The antibody Fv studied here covers a mostly helical surface of the flagellar protein FliJ from Priestia, where charged and hydrophobic side chains lie together beside a short loop.

Target sequence: MTEKQKTRLEELMKQVVIERRSLSKKELKELHSLLAMEIAELEAQKKEANSDRFSLVVDIGFYKGMQKKVVKLQERKPLGQQLEDQIAFMEKAIQQMETESTQLKEKREQEQFYKQYEEKYNRDIDNVF

Starting antibody: VH: QVQLVQSGAEVKKPGSSVKVSCKASGYYDFPSQLHWVRQAPGQGLEWMGWIIIFNGNTQYNEKFKGRVTITADKSTSTAYMELSSLRSEDTAVYYCARGRAGFEYWGQGTTVTVSS VL: DIQMTQSPSSLSASVGDRVTITCKASQNINKALAWYQQKPGKAPKSLISSASKLQSGVPSRFSGSGSGTDFTLTISSLQPEDFATYFCQQDLLPTPTFGQGTKVEIK

Structure prediction before any mutation:
């Protein structure tokens, strides 16, 4: 990975893990690609020592867990978009519902996304220790 | 381009505590450990413990018998090491360090002097 | 814990000499061994990781070898800037441990 790619991976990871932001489809695709490259570098470093070095096992497990979560999010149609589409059919009478539905769904998906990442990360760490 | 910048030198009396900071920049908040290592004058390197900054998970060297506490502030990418009940033999340079294959990056060191 | 034992504890050498430092682990660590150089008043500098992988910017006169329990750091032709203390370290286990150090002095 280039230094620019490593910096970008860290920016996206900070947004997901610390700032708890929802990533766009484009950003999720970018994050998946950067995670794959970082995992490949870490697996190569593990092979150099011909051993399961503790720090590498921890990092590989974390990044693989993050990548699996990203794949799941890429496969889901956002709940807010599904409800917006349905409200658009019924809409002419329910304009307030359309706006409220969008805001509520985005907030709900963001909360679930962060919770899943936090649980998986902590479990991966605990399993290594 | 990782940098580890530590707080300044400290002079302490026996029985007191010291808290040393280490700010990481350029960065890795994820998920590698940040280690604390000390070196007494004319002596070798002694590992004290590690922390994973973003979740606060730690492990300590048993030698310090609960005298060491390592914490972090993930919003500033800063780790802290607090050593309590200081003794004269705790006089040392304290380093933070990190890396996935050995410690590739080291802080500049913080001299802690414990004297009567 | 894995104990790391270096030998010799110190040595005197001249510029141009071949210098060999050994490190012994109390149990098999495969190639999970790093070497550091430390000059007075400075933080340690990483020289070698994974027993034999030379770190970026480290001169090619430095080399590492070994696997399992016995490891060697070699400086093929000692230079004035190589007078320092050298440490080995295992990074296999969650609790890293260091050798006691080898001081390389001017003869």
């Amino acid at each position: 990975m280039t230094e620019k790619q490593k910096t970008r991976l860290e920016e996206l990871m900070k947004q997901v893990v610390i700032e708890r932001r929802s990533l766009s489809k484009k950003e999720l695709k970018e994050l998946h690609s950067l995670l794959a490259m970082e995992i490949a570098e870490l697996e190569a470093q593990k092979k150099e020592a011909n051993s399961d070095r503790f720090s590498l096992v921890v990092d590989i497990g974390f990044y693989k867990g993050m990548q699996k979560k990203v794949v799941k999010l890429q496969e889901r149609k956002p709940l807010g978009q599904q409800l917006e589409d349905q409200i658009a059919f019924m809409e002419k009478a329910i304009q307030q519902m359309e706006t409220e539905s969008t805001q509520l769904k985005e907030k709900r998906e963001q909360e679930q996304f962060y919770k899943q990442y936090e649980e998986k990360y902590n479990r991966d760490i605990d399993n290594v220790f | 381009q990782v940098q580890l910048v530590q707080s300044g030198a400290e002079v302490k009396k026996p029985g007191s505590s010291v808290k040393v900071s280490c700010k990481a920049s350029g960065y890795y908040d994820f998920p590698s450990q940040l280690h604390w290592v000390r070196q007494a004058p004319g002596q070798g390197l002694e590992w004290m413990g590690w922390i994973i900054i973003f979740n606060g998970n730690t492990q300590y060297n048993e030698k310090f018998k609960g005298r060491v506490t390592i914490t972090a502030d993930k919003s500033t990418s800063t780790a802290y090491m607090e050593l309590s009940s200081l003794r004269s033999e705790d006089t040392a340079v304290y380093y933070c360090a990190r890396g996935r294959a050995g410690f590739e990056y080291w802080g500049q060191g913080t001299t802690v002097t414990v004297s009567s | 814990d894995i104990q790391m034992t270096q030998s010799p504890s110190s040595l005197s050498a001249s510029v141009g000499d071949r210098v060999t430092i050994t490190c012994k682990a109390s149990q098999n660590i495969n190639k999970a061994l790093a070497w550091y150089q430390q000059k007075p008043g400075k933080a340690p500098k990483s020289l070698i990781s994974s027993a034999s992988k030379l770190q970026s910017g480290v001169p090619s006169r430095f080399s590492g070898s070994g696997s399992g329990t016995d490891f060697t750091l070699t400086i093929s032709s000692l230079q004035p800037e190589d007078f320092a203390t050298y440490f080995c370290q295992q990074d296999l286990l969650p609790t890293p441990t260091f050798g006691q150090g080898t001081k390389v002095e001017i003869k």

Residues are numbered sequentially along each chain. All structures and outcomes are computed predictions, and none has been confirmed by experiment.

## Design 1: heavy-chain Y27F

Q: Heavy-chain Tyr27, in CDR-H1, rests against target Glu10. What follows when Y27F removes its hydroxyl?

A: Predicted affinity holds about level, so the starting antibody remains the working design. The pose shifts and phenylalanine only grazes Glu10, suggesting that this contact contributes little at this stage.

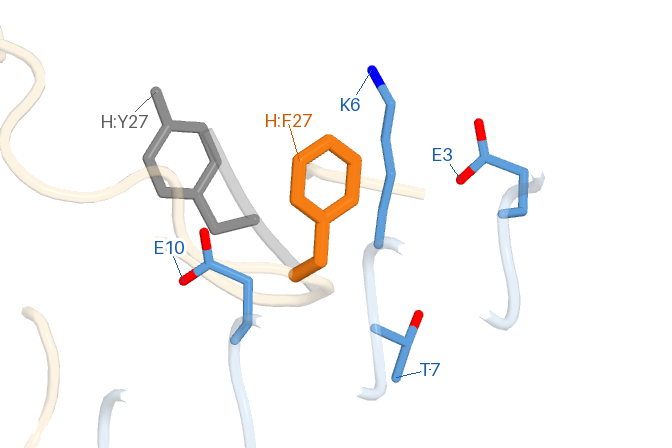
Heavy-chain Y27F, with the old side chain gray, the new one orange, and target Glu3, Lys6, Thr7 and Glu10 blue. In every panel, a dashed line is a polar contact in that particular model; the description keeps to bonds found in a majority of the models.

## Design 2: heavy-chain D29N

Q: Heavy-chain Asp29, also in CDR-H1, has no lasting contact with the target. Does D29N matter?

A: Predicted affinity rises, and D29N joins the working design. Asparagine lies against target Glu10 and hydrogen-bonds to it through both backbone and side chain. The neutral amide probably replaces repulsion between two acids with a useful donor.

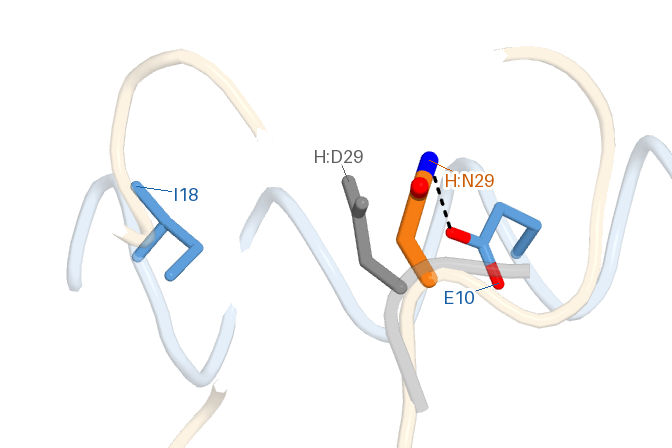
Heavy-chain D29N with target Glu10 and Ile18.

## Design 3: heavy-chain F54Y

Q: In CDR-H2, heavy-chain Phe54 touches target Phe62. What does the added hydroxyl of F54Y do?

A: Predicted affinity barely moves, and phenylalanine stays. Tyrosine keeps the ring contact, apparently gaining nothing from its hydroxyl. Elsewhere, heavy-chain Lys74 approaches the like-charged target Arg20.

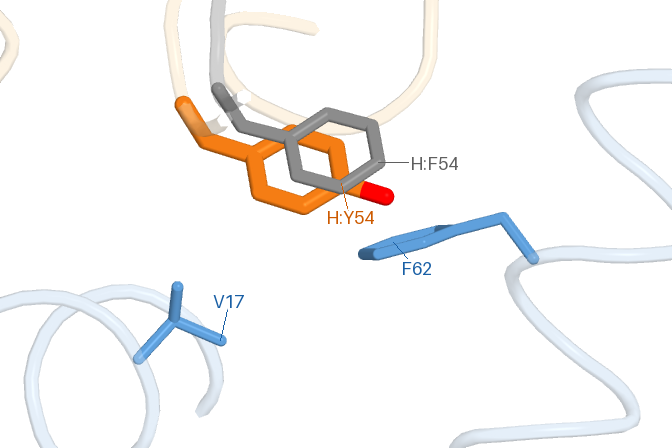
Heavy-chain F54Y with target Val17 and Phe62.

## Design 4: heavy-chain Y28F

Q: Heavy-chain Tyr28 of CDR-H1 brushes target Lys6 and Glu10. How does Y28F fare?

A: There is little change in predicted affinity, so tyrosine is retained. Phenylalanine only skims Glu10, and neither ring seems much engaged in this setting.

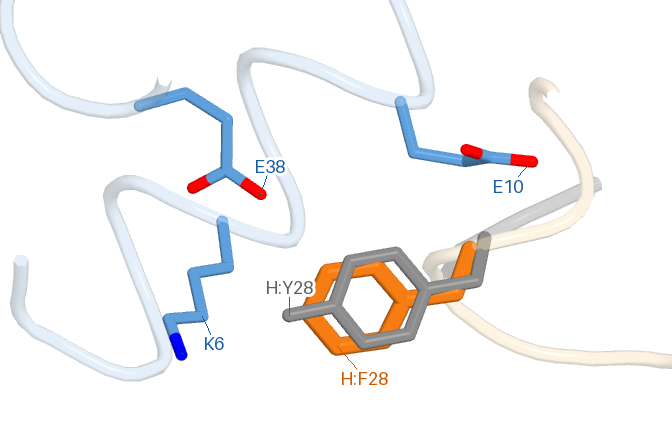
Heavy-chain Y28F with target Lys6, Glu10 and Glu38, the old binder overlaid on the new pose.

## Design 5: heavy-chain S32G

Q: Heavy-chain Ser32, in CDR-H1, hydrogen-bonds to target Asp59 through its backbone and hydroxyl. What comes of S32G?

A: Predicted affinity rises sharply, and the working design becomes heavy-chain D29N/S32G. Glycine makes no persistent target contact, but heavy-chain Tyr27 now touches and hydrogen-bonds to target Glu3, while heavy-chain Tyr28 bonds to target Lys6. Glycine's small size and backbone freedom may let the loop settle where both tyrosines find partners.

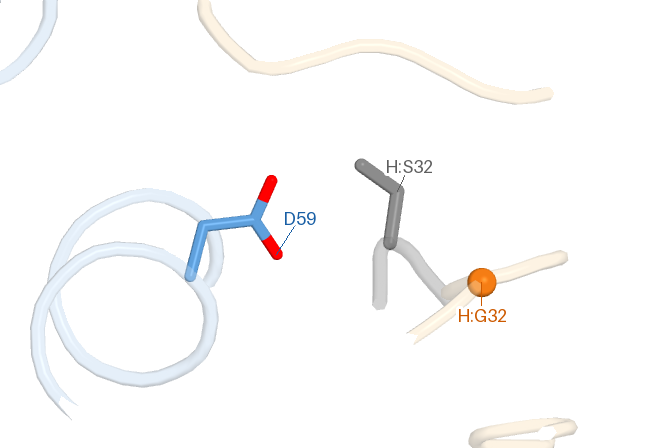
Heavy-chain S32G with target Asp59.

## Design 6: heavy-chain G26H

Q: Heavy-chain Gly26, early in CDR-H1, lightly touches target Glu10. What happens when G26H gives it a side chain?

A: Predicted affinity falls, so glycine stays. Histidine still only grazes Glu10, and the pose shifts. Heavy-chain Tyr27 leaves target Glu3 and Lys6 for a backbone bond to Glu10, while heavy-chain Tyr28 settles against target Glu10 and Met13. This rearrangement appears to be a poor trade.

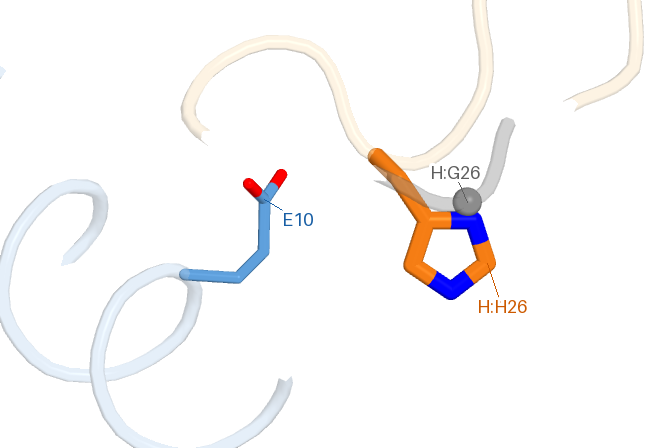
Heavy-chain G26H with target Glu10, the old binder overlaid on the new pose.

## Design 7: light-chain K53R

Q: Light-chain Lys53, in CDR-L2, lies against target Glu48 and forms a salt bridge with it. How does K53R compare?

A: The two are about equal in predicted affinity, and lysine is kept. Arginine makes the same contacts, so either positive group seems to serve.

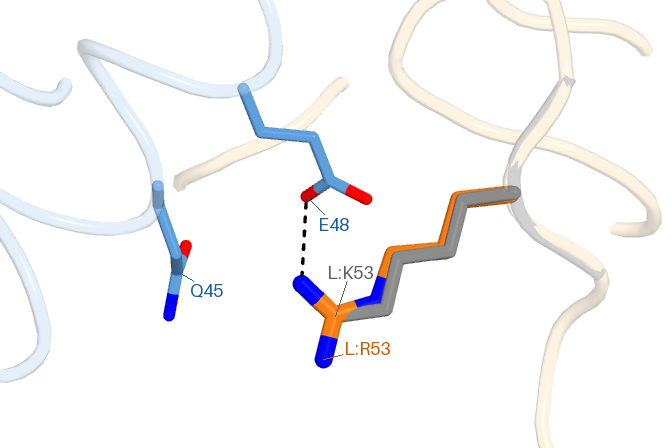
Light-chain K53R in an overlay with target Gln45 and Glu48.

## Design 8: heavy-chain R100K

Q: Heavy-chain Arg100, in CDR-H3, forms salt bridges with target Glu38 and Asp59. It also touches target Leu42 and Leu56, hydrogen-bonds to Tyr63, and bonds through its backbone to Ser55. What is the effect of R100K?

A: Predicted affinity falls steeply, and arginine stays. Lysine keeps Leu42, Ser55 and Asp59 but loses the other partners, and heavy-chain Ile52 parts from target Val58. A single amine probably cannot span both acids as the broad guanidinium group does.

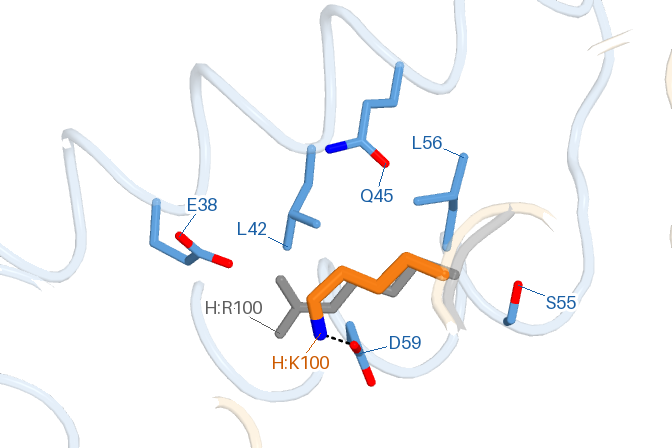
Heavy-chain R100K in an overlay with target Glu38, Leu42, Ser55, Leu56 and Asp59.

## Design 9: heavy-chain F30W

Q: Heavy-chain Phe30, in CDR-H1, sits among target Glu10, Met13, Lys14, Val17, Ile18 and Phe62, its backbone bonded to Tyr63. What does the larger ring of F30W bring?

A: It brings a fall in predicted affinity and is set aside. Tryptophan keeps most of these contacts and hydrogen-bonds to Glu10, but heavy-chain Tyr27 loses its hold on target Glu3 and Glu10. The extra bulk may displace the neighbouring part of the loop.

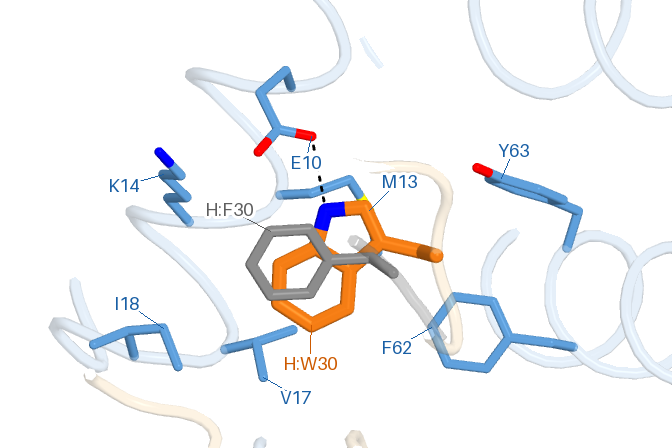
Heavy-chain F30W in an overlay with target Glu10, Met13, Lys14, Val17, Ile18, Phe62 and Tyr63.

## Design 10: heavy-chain W50I

Q: Heavy-chain Trp50, in CDR-H2, presses against target Phe54. How does the aliphatic substitution W50I perform?

A: Predicted affinity falls a long way, so tryptophan remains. Isoleucine still reaches target Phe54, but heavy-chain Tyr28, Asn29 and Ile52 lose contacts with target Lys6, Glu10 and Val58, respectively. The broad indole may help position the target against both loops.

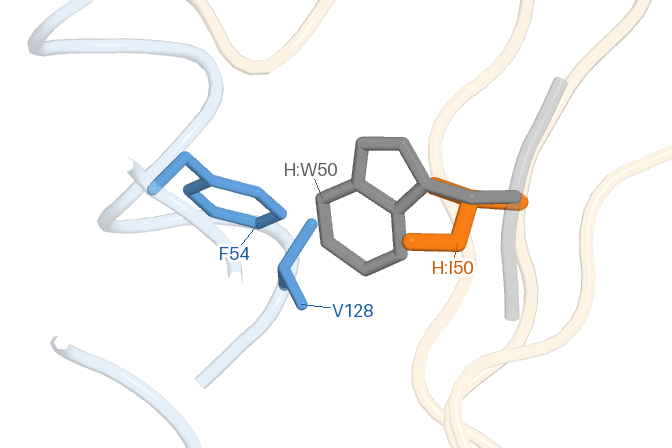
Heavy-chain W50I with target Phe54 and Val128.

## Design 11: heavy-chain F30L

Q: The ring of heavy-chain Phe30 lies between target Phe62 and the helix bearing Met13. What results from F30L?

A: The result is a large fall in predicted affinity, and leucine is dropped. It touches only target Met13, Val17 and Ile18, while heavy-chain Tyr27, Tyr28 and Asn29 also lose contacts. Taken with tryptophan, this suggests a site that fits a phenyl ring better than a smaller or larger group.

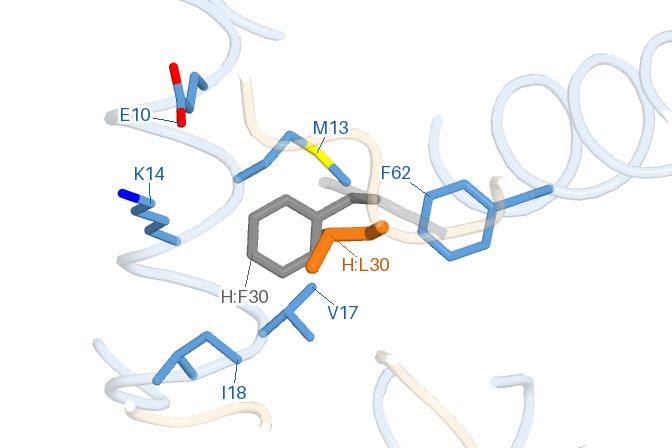
Heavy-chain F30L with target Glu10, Met13, Lys14, Val17, Ile18 and Phe62.

## Design 12: heavy-chain W50F

Q: W50F keeps an aromatic ring where heavy-chain Trp50 meets target Phe54. How does it fare?

A: Predicted affinity falls heavily, leaving the working design unchanged. The local contact survives, but heavy-chain Tyr27 loses packing against target Glu3 and Glu10, and heavy-chain Tyr28 loses its backbone bond to Glu10. As with isoleucine, tryptophan's size and shape seem to be what is missing.

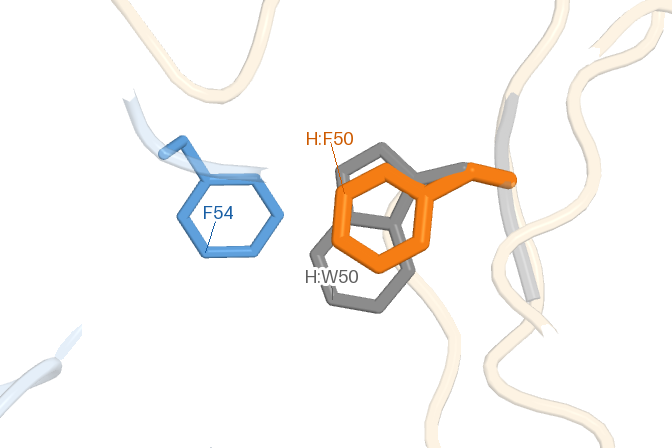
Heavy-chain W50F in an overlay with target Phe54.

## Design 13: heavy-chain R100V

Q: Heavy-chain Arg100 contacts both leucines and acids on the target. What happens with the hydrophobic substitution R100V?

A: A steep fall in predicted affinity keeps arginine in place. Valine touches target Leu42, Leu56 and Asp59 but makes no salt bridges or hydrogen bonds, and heavy-chain Tyr27 loses its bond to target Glu3. Alongside lysine, this implies that neither packing nor charge alone suffices.

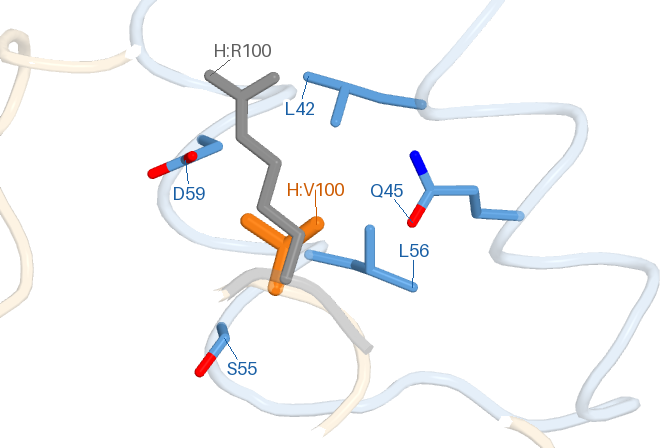
Heavy-chain R100V in an overlay with target Leu42, Gln45, Ser55, Leu56 and Asp59.

## Design 14: light-chain P94M

Q: Light-chain Pro94, in CDR-L3, leans on target Phe54. What does P94M change?

A: Predicted affinity falls, and proline is retained. Methionine meets the same ring, but the pose shifts. The contacts do not explain the loss, though proline's rigidity may matter.

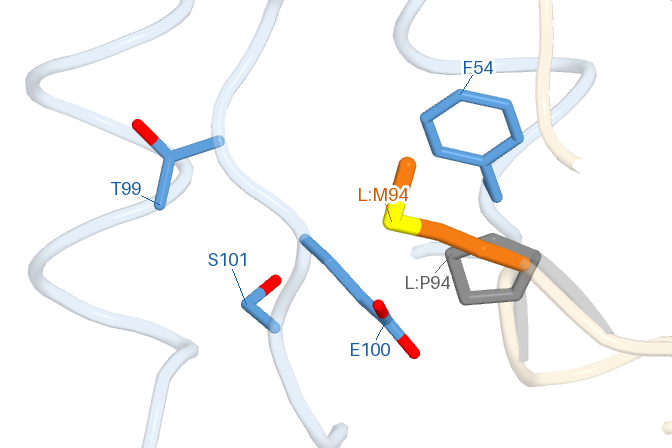
Light-chain P94M in an overlay with target Phe54, Thr99, Glu100 and Ser101.

## Design 15: heavy-chain F54W

Q: In the working design, heavy-chain Phe54 touches target Val17 and Phe62. What follows from F54W?

A: Predicted affinity falls sharply, so the substitution is discarded. Tryptophan keeps Phe62 but loses Val17. Since tyrosine is tolerated in an earlier background, the fused ring may be too wide to sit well here.

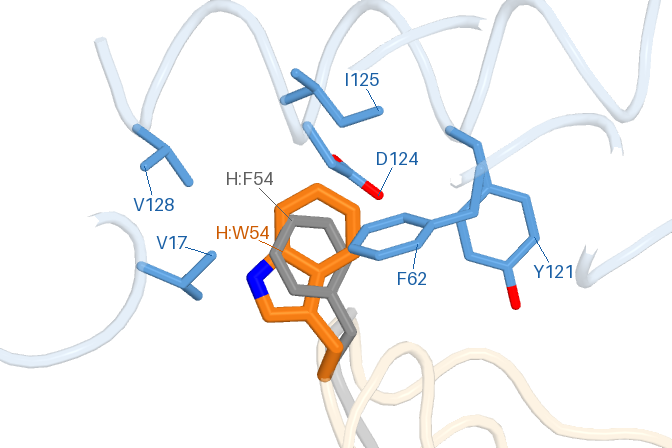
Heavy-chain F54W in an overlay with target residues including Val17 and Phe62.

## What the target wants

The best design overall is heavy-chain D29N/S32G, with a confidently modelled interface and predicted affinity far above that of the start.

Final antibody: VH: QVQLVQSGAEVKKPGSSVKVSCKASGYYNFPGQLHWVRQAPGQGLEWMGWIIIFNGNTQYNEKFKGRVTITADKSTSTAYMELSSLRSEDTAVYYCARGRAGFEYWGQGTTVTVSS VL: DIQMTQSPSSLSASVGDRVTITCKASQNINKALAWYQQKPGKAPKSLISSASKLQSGVPSRFSGSGSGTDFTLTISSLQPEDFATYFCQQDLLPTPTFGQGTKVEIK

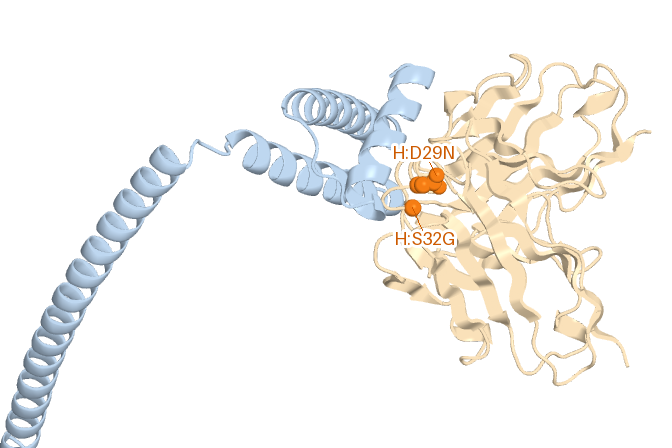
The whole final complex, with the target pale blue, the binder pale orange and heavy-chain D29N/S32G as orange spheres.

On the heavy chain, the predictions favor Arg100 between target Glu38 and Asp59, the broad Trp50 against target Phe54, and single aromatic rings at positions 30 and 54 beside target Val17 and Phe62. In CDR-H1 they favor a neutral amide at 29, facing target Glu10, and glycine at 32, which appears to help the loop's tyrosines reach target Glu3 and Lys6. On the light chain, they prefer Pro94 to methionine and accept lysine or arginine at 53, opposite target Glu48.

The predictions argue against shortening heavy-chain Arg100, shrinking Trp50, resizing Phe30, or placing histidine at 26 or tryptophan at 54 of that chain. They tend to favor side chains that fit locally while leaving CDR-H1's contacts with the target's first helix intact.